Antibody Fv variants against ferrous iron transport protein A

Target, ferrous iron transport protein A from Georgenia: MKLSDCRRGASVRVLGVDVAEHARLRIEEMGLRPGAVVRVTHLAAFGGVVVAAGGARVGLDAATARRVRTEPAPERNR

Starting Fv, with heavy (HC) and light (LC) chains each numbered sequentially: VH: QVQLVQSGAEVKKPGASVKVSCKAFGYTFTDAAIHWVRQAPGQGLEWVGWIMTELGVTNYAQKFQGRVTMTRDTSISTAYMELSRLRSDDTAVYYCARQDPRRQALDIWGQGTMVTVSS VL: DIQMTQSPSSVSASVGDRVTIACRASESVDSDLNWYQQRPGKAPQLLIYAASSLQSGVPSRFSGSGSGTDFTLTINSLQPEDFATYYCQQMAILGQTFGGGTKLEIK

Predicted structure:
Amino acid sequence: MKLSDCRRGASVRVLGVDVAEHARLRIEEMGLRPGAVVRVTHLAAFGGVVVAAGGARVGLDAATARRVRTEPAPERNR
Amino acid sequence: QVQLVQSGAEVKKPGASVKVSCKAFGYTFTDAAIHWVRQAPGQGLEWVGWIMTELGVTNYAQKFQGRVTMTRDTSISTAYMELSRLRSDDTAVYYCARQDPRRQALDIWGQGTMVTVSS
Amino acid sequence: DIQMTQSPSSVSASVGDRVTIACRASESVDSDLNWYQQRPGKAPQLLIYAASSLQSGVPSRFSGSGSGTDFTLTINSLQPEDFATYYCQQMAILGQTFGGGTKLEIK
């Protein structure tokens, strides 16, 4: 599942980012590393996605969001 | 009509900062992103960054990280770009452009703001 | 960042000619590739989005094709108002980038 396919409020685990290394490292440094759990907080009208990642808001355009591979993450009951 | 109107030309000395404004007309400002693109005299287009106007979330080109700040004021439908620690190679026309709400494209451009950095 | 390479950097042509401009991305951008026209002293204007979709109000003599890394803008039957600089732009990967531009001049 791609980050662009997620609904508002979904919690997902990042599996990887399908871009060249230097852009991939930038995106990972923003909090979208493999294994990171992020929550989709906003879906913009233009197709952009905002996630909560490590206490920060991270905004991605629609095309970049289509390159972030994800899987559902169970909500923590704690 | 849909348009973006930018602030007037600026002349700055090296080391100073500049803040360019971009006022939107004719559409719901918070539905779109605003991009900033510059063009040095006789040169091509260079992407500076974008701001999601509803939430104020930004992305900057790596070259400008640490020197550029993009903000907006939704009450007056205005986006801003501030560039600090100016140097002569920052001399350019600075454009704001709307990302089309339904597509990955810059469909409406401001008239441009000339920023001249001279010693 | 993705590098966008345009060719040629300039081309001379006559009214009525068919002109082809190429754009190559350093890695796949799928179909997230746009074309802009910039007349001297003016802001750029969107011509083509999503590689091949014509923006509203753009004459049908303009067309775009390609996907992945190789893209083409074609102008059929060149008109006097088409003498301008043309830019491709990727919007697929963080840090949107433009090609270096192709200046189309009257012969």

All structures and outcomes here come from computation, and none has been measured in the laboratory.

1. Problem: What does LC Q96H, in CDR-L3, do to the starting design? Solution: It is predicted to be helpful, and this variant becomes the current lead. Glutamine only grazes target D61, and histidine grazes D61 and T64. The benefit may be indirect, since LC I93 gains packing against target I27 and T64, and LC E27 against target V19.

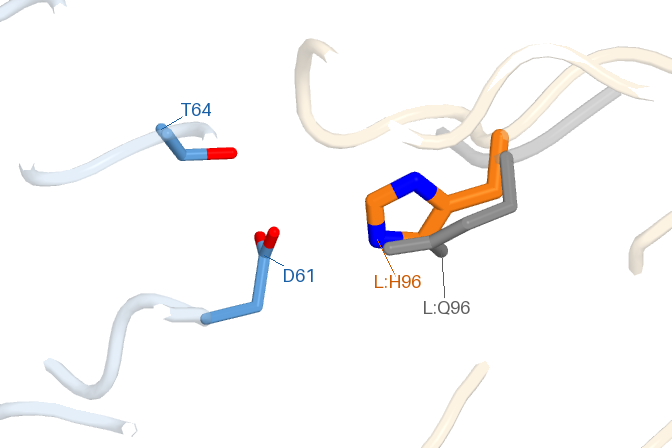
LC Q96H beside target D61 and T64, with the old side chain gray, the new one orange and target residues blue. Only one of the repeated predictions is pictured each time, with dashes for its possible hydrogen bonds; only those that persist from model to model count as bonds in the text.

2. Problem: How does HC A33S, in CDR-H1, compare with the current lead? Solution: It is predicted to be harmless but no better, and is not kept. The more polar serine gives up alanine's contact with target F46. HC D31 also leaves target A45, though a new contact between HC V57 and target V50 may compensate.

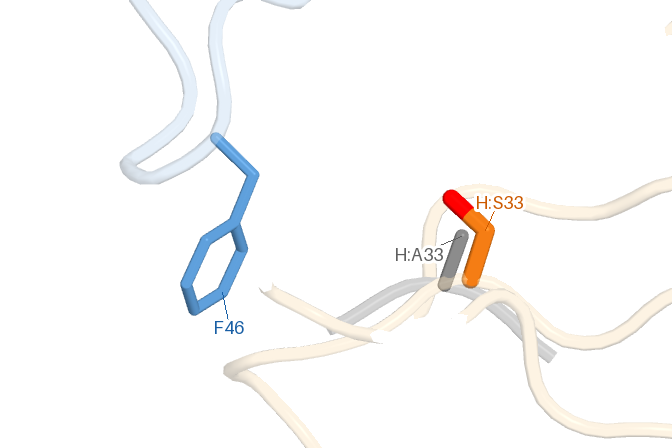
HC A33S beside target F46.

3. Problem: What follows from LC E27R/A92L, in CDR-L1 and CDR-L3? Solution: The pair is predicted to be very harmful and is dropped. In the current lead, LC E27 rests against target V19 and A20 and hydrogen-bonds to the A20 backbone, while LC A92 shares a backbone hydrogen bond with target T64. The variant cannot be placed reliably on the target, and either charge reversal or added bulk could be responsible.

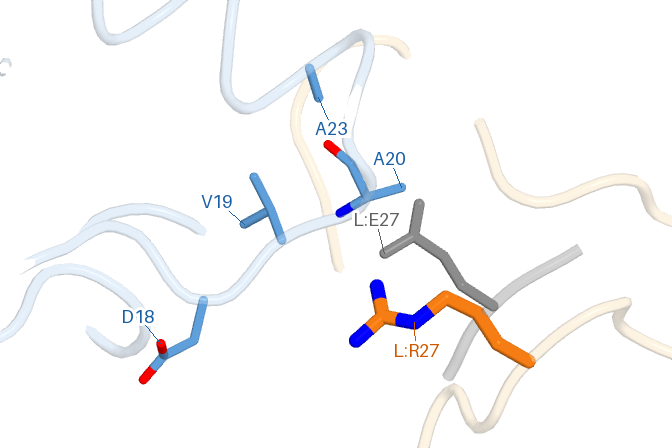
LC E27R with target D18, V19, A20 and A23.

4. Problem: How does HC R102K fare together with LC G95P? Solution: Predicted to be helpful, both substitutions enter the current lead. Neither residue at HC 102, in CDR-H3, holds a lasting contact, and LC 95 only brushes target R26 either way. LC L94 trades packing on target I27, M30 and T64 for L60, LC H96 settles against target D61, and HC V57 meets target V50. Proline may stiffen CDR-L3 usefully, but its effect cannot be separated from lysine's.

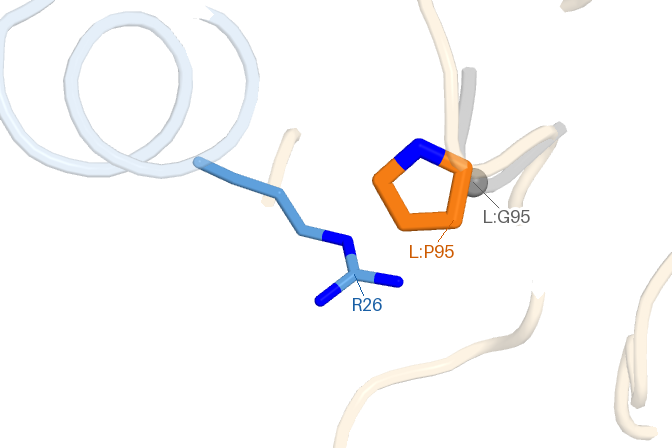
LC G95P beside target R26.

5. Problem: What happens with HC V57Y, in CDR-H2, plus LC E27M? Solution: This variant is predicted to be very harmful and is set aside. Valine lies against V50 and R57 on the target's strands, and glutamate bonds to the backbone of target A20. Tyrosine may be too large and methionine cannot match that bond, but no dependable arrangement emerges to show which matters.

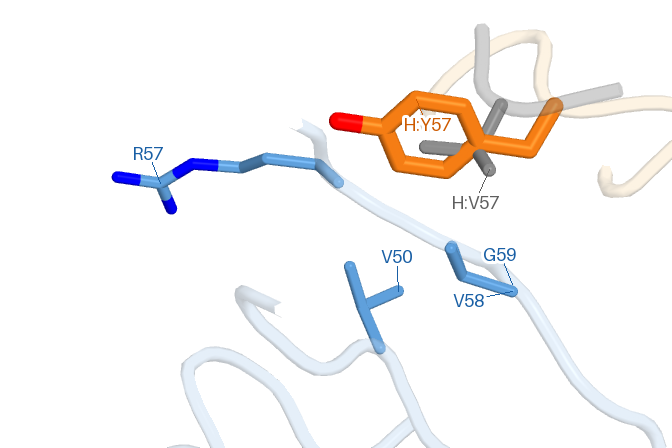
HC V57Y with target V50, R57, V58 and G59.

6. Problem: What is the effect of HC A32S, in CDR-H1? Solution: Serine is predicted to be helpful and is carried forward. Like alanine, it only skims target F46, but neighbouring HC D31 gains a backbone-to-backbone hydrogen bond with F46. A small adjustment of the loop is a plausible cause.

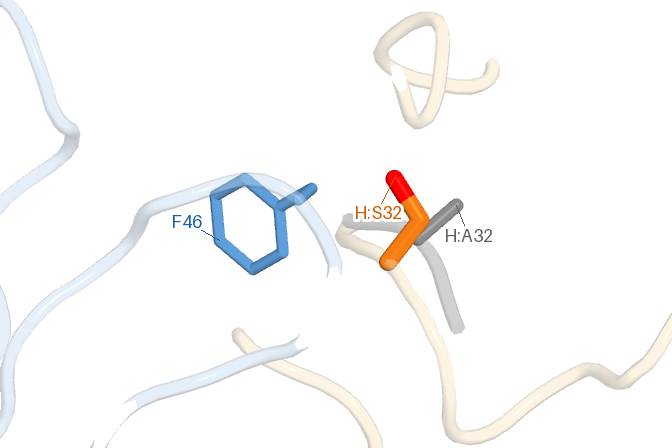
HC A32S beside target F46.

7. Problem: How does HC S32N do alongside LC S28A, in CDR-L1? Solution: The combination is predicted to be neutral, leaving the current lead in place. Asparagine remains at the margin of target F46. LC 28 bonds to target R67 through its backbone, which alanine can also supply.

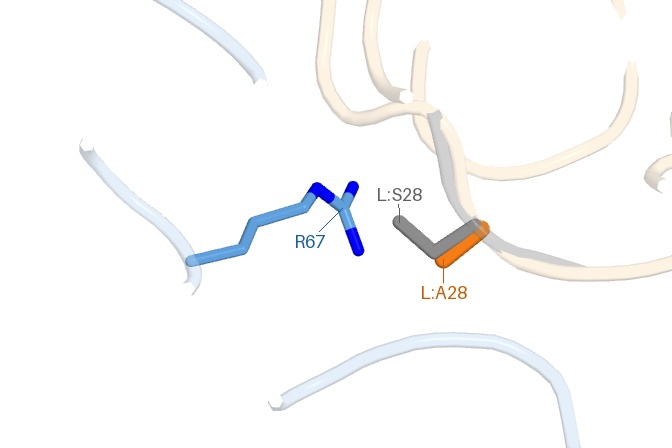
LC S28A beside target R67.

8. Problem: What does HC V57W do on its own? Solution: It is predicted to be very harmful, so valine stays. Valine fits against target V50 and R57, whereas the tryptophan variant has no trustworthy placement. Together with the tyrosine variant, this suggests too little room for an aromatic ring.

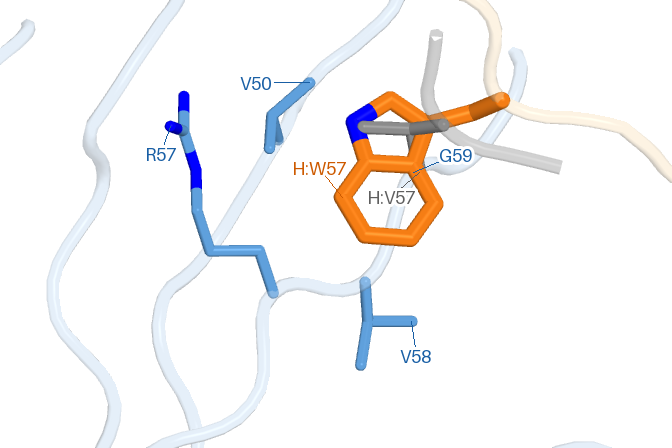
HC V57W with target V50, R57, V58 and G59.

9. Problem: How does LC A92V fare? Solution: This substitution is predicted to be very harmful and is discarded. The backbone bond to target T64 survives, but LC H96 stops packing against target D61 and HC D31 loses its bond to target F46. A larger side chain may displace the Fv, which would also fit the earlier leucine variant.

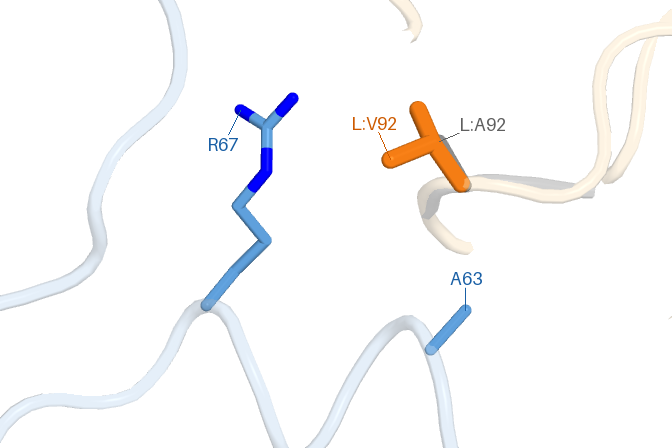
LC A92V with target A63 and R67.

10. Problem: What comes of HC P101F, in CDR-H3, with LC E27L? Solution: Together they are predicted to be very harmful, and neither is kept. Leucine still touches target A20 but loses the hydrogen bond and the V19 contact. Proline grazes target A45 and F46, and phenylalanine only F46. HC K102 gains packing and a backbone bond with F46, perhaps too little to offset losing glutamate's bond or proline's rigidity.

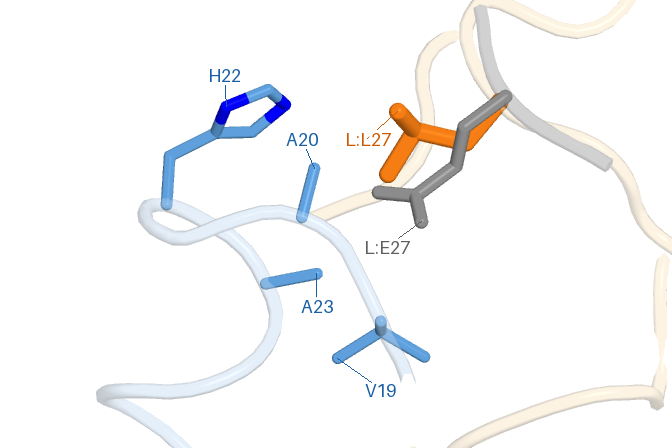
LC E27L with target V19, A20, H22 and A23.

11. Problem: What does LC L94P do in CDR-L3? Solution: Proline here is predicted to be very harmful, and leucine remains. Leucine presses against target L60 and bonds through its backbone to T64, while proline merely brushes R26, D61 and T64. Its shorter reach and missing backbone NH may explain this. Contacts also shift elsewhere: CDR-L1 gains bonds to target R67, but HC W50 loses target F46.

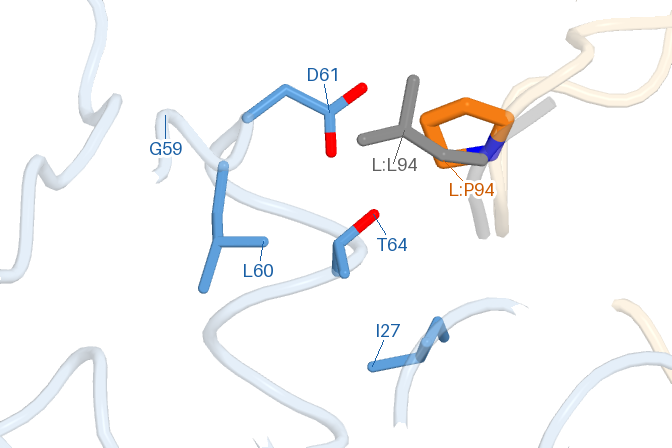
LC L94P with target I27, G59, L60, D61 and T64.

12. Problem: How does HC Q99H/D100A, in CDR-H3, compare? Solution: The pair is predicted to be helpful and joins the current lead. HC 99 still lies against target F46, and HC 100 still only grazes it. HC K102 gains hydrogen bonds to the backbone of target A45 and F46, and HC Q62 gains one to target R26. The loop may sit better, though neither substitution can be credited alone.

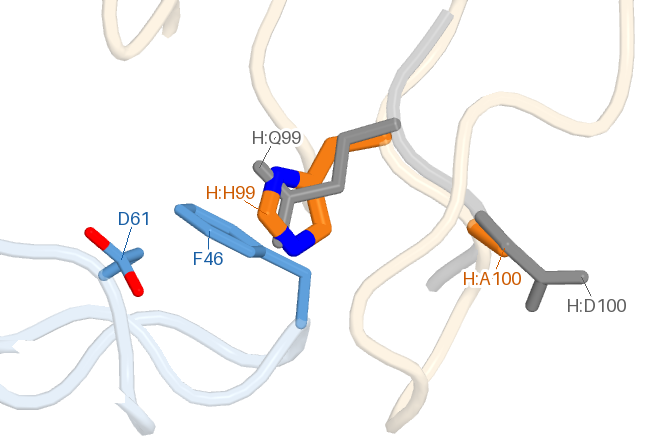
HC Q99H/D100A with target F46 and D61.

13. Problem: What results from HC D31L with LC D32Y, one in each CDR1? Solution: They are predicted to be harmless, without gain, and are not adopted. Leucine preserves the contact with target A45 and the backbone bond to F46. Tyrosine replaces a salt bridge to target R66 with a hydrogen bond and packing on R66 and A63, possibly an even exchange. HC E54 loses its packing against target H42.

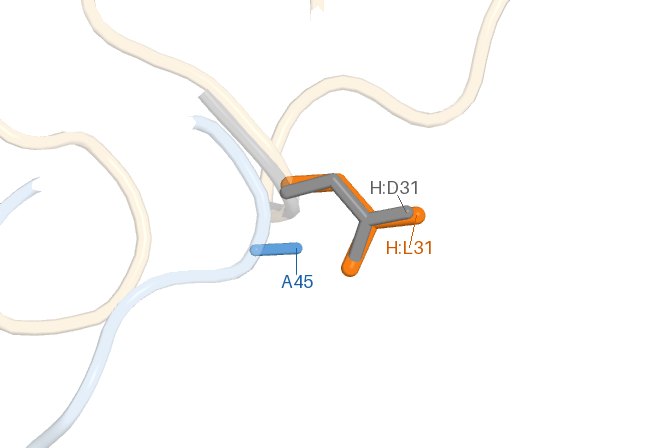
HC D31L beside target A45.

14. Problem: What about HC H99D with LC V29L, in CDR-L1? Solution: This variant is predicted to be harmful and is dropped. Aspartate hardly reaches target F46, which histidine rests against, and a carboxylate is probably a poor partner for that ring. HC K102 also loses its bond to target A45. LC 29 goes from grazing target R67 to a backbone bond, and LC D32 and A92 also gain bonds to R67, while LC S28 loses its own.

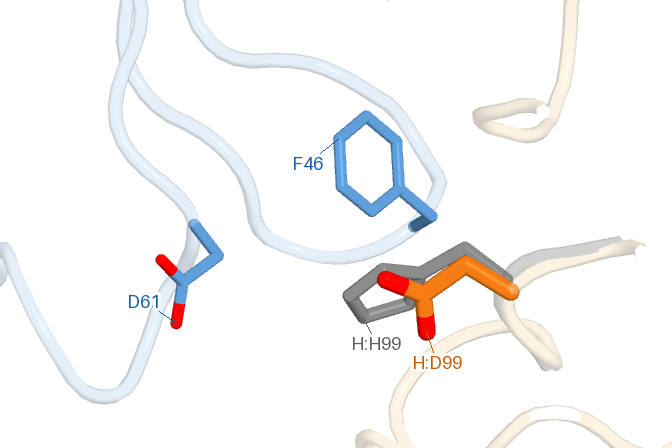
HC H99D with target F46 and D61.

15. Problem: How does LC E27W/M91Y fare? Solution: The two are predicted to be harmful, so the current lead stands. Tryptophan lies against target A20 and H22, giving up V19 and the bond to A20. In CDR-L3, tyrosine firms up methionine's faint contact with target A63. HC K102 loses both bonds to the target backbone, so the losses may outweigh new bonds from LC D32 and A92 to target R67.

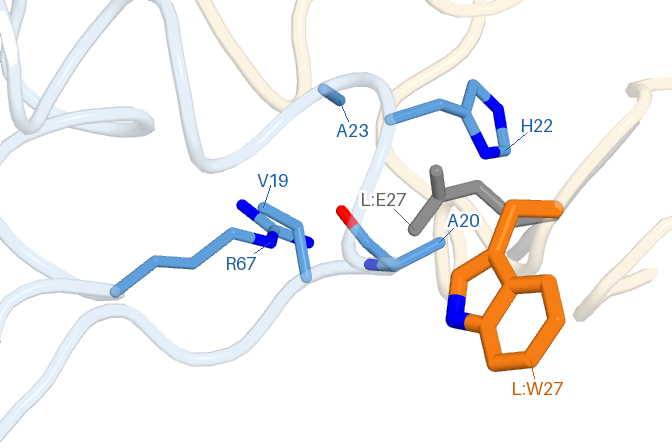
LC E27W with target V19, A20, H22, A23 and R67.

16. Problem: What is the effect of HC M52Q, in CDR-H2? Solution: Glutamine is predicted to be very harmful and is not kept. Methionine spans target F46, G48, V50 and G59, while glutamine retains only F46. The two are similar in size, so this nonpolar patch probably disfavors the polar amide.

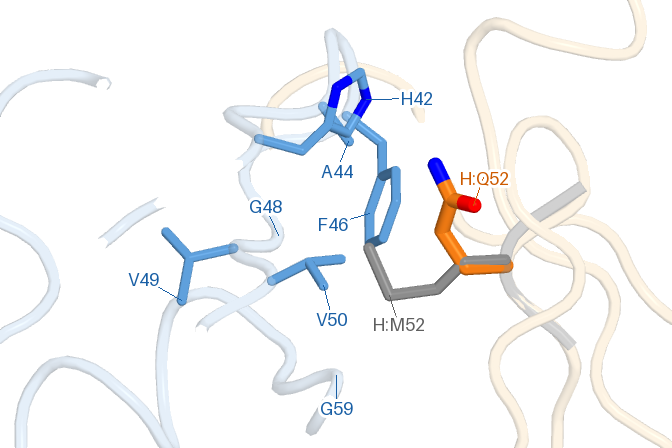
HC M52Q with nearby target residues, including F46, G48, V50 and G59.

The best design overall is variant 12, which carries HC A32S/Q99H/D100A/R102K and LC G95P/Q96H and is predicted to be far better than the start.

Its sequence: VH: QVQLVQSGAEVKKPGASVKVSCKAFGYTFTDSAIHWVRQAPGQGLEWVGWIMTELGVTNYAQKFQGRVTMTRDTSISTAYMELSRLRSDDTAVYYCARHAPKRQALDIWGQGTMVTVSS VL: DIQMTQSPSSVSASVGDRVTIACRASESVDSDLNWYQQRPGKAPQLLIYAASSLQSGVPSRFSGSGSGTDFTLTINSLQPEDFATYYCQQMAILPHTFGGGTKLEIK

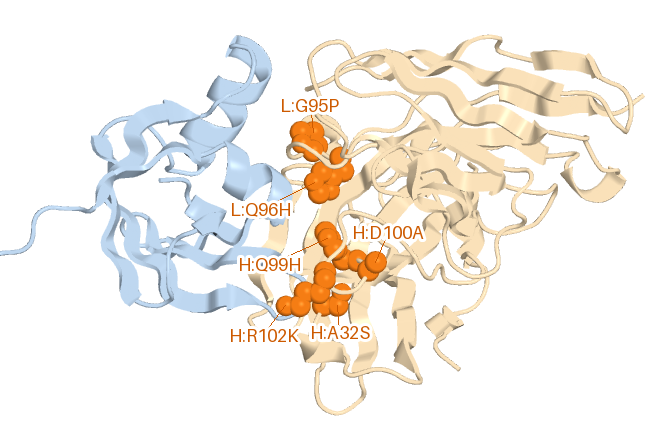
The whole final complex, with the target pale blue, the binder pale orange and side chains that differ from the start as orange spheres.

The predictions favor a binder that surrounds target F46 and the adjoining strands with nonpolar or ring-shaped side chains: HC A33, W50 and H99, a flexible methionine at HC 52 and a compact valine at HC 57. Hydrogen bonds from HC D31 and K102 hold the backbone of the target's F46 loop. On the LC, they favor a small A92, hydrophobic I93 and L94, and H96 against target D61. Glutamate at LC 27 bonds to target A20, and acidic LC D30 and D32 pair with target R67 and R66, although tyrosine appears tolerated at LC 32. Residues with little direct contact, such as HC S32, can also matter.

The predictions disfavor aromatic bulk at HC 57, glutamine at HC 52, larger residues at LC 92 and proline at LC 94. Replacing LC E27 or putting aspartate at HC 99 also looks unfavorable, though those substitutions appear only alongside others.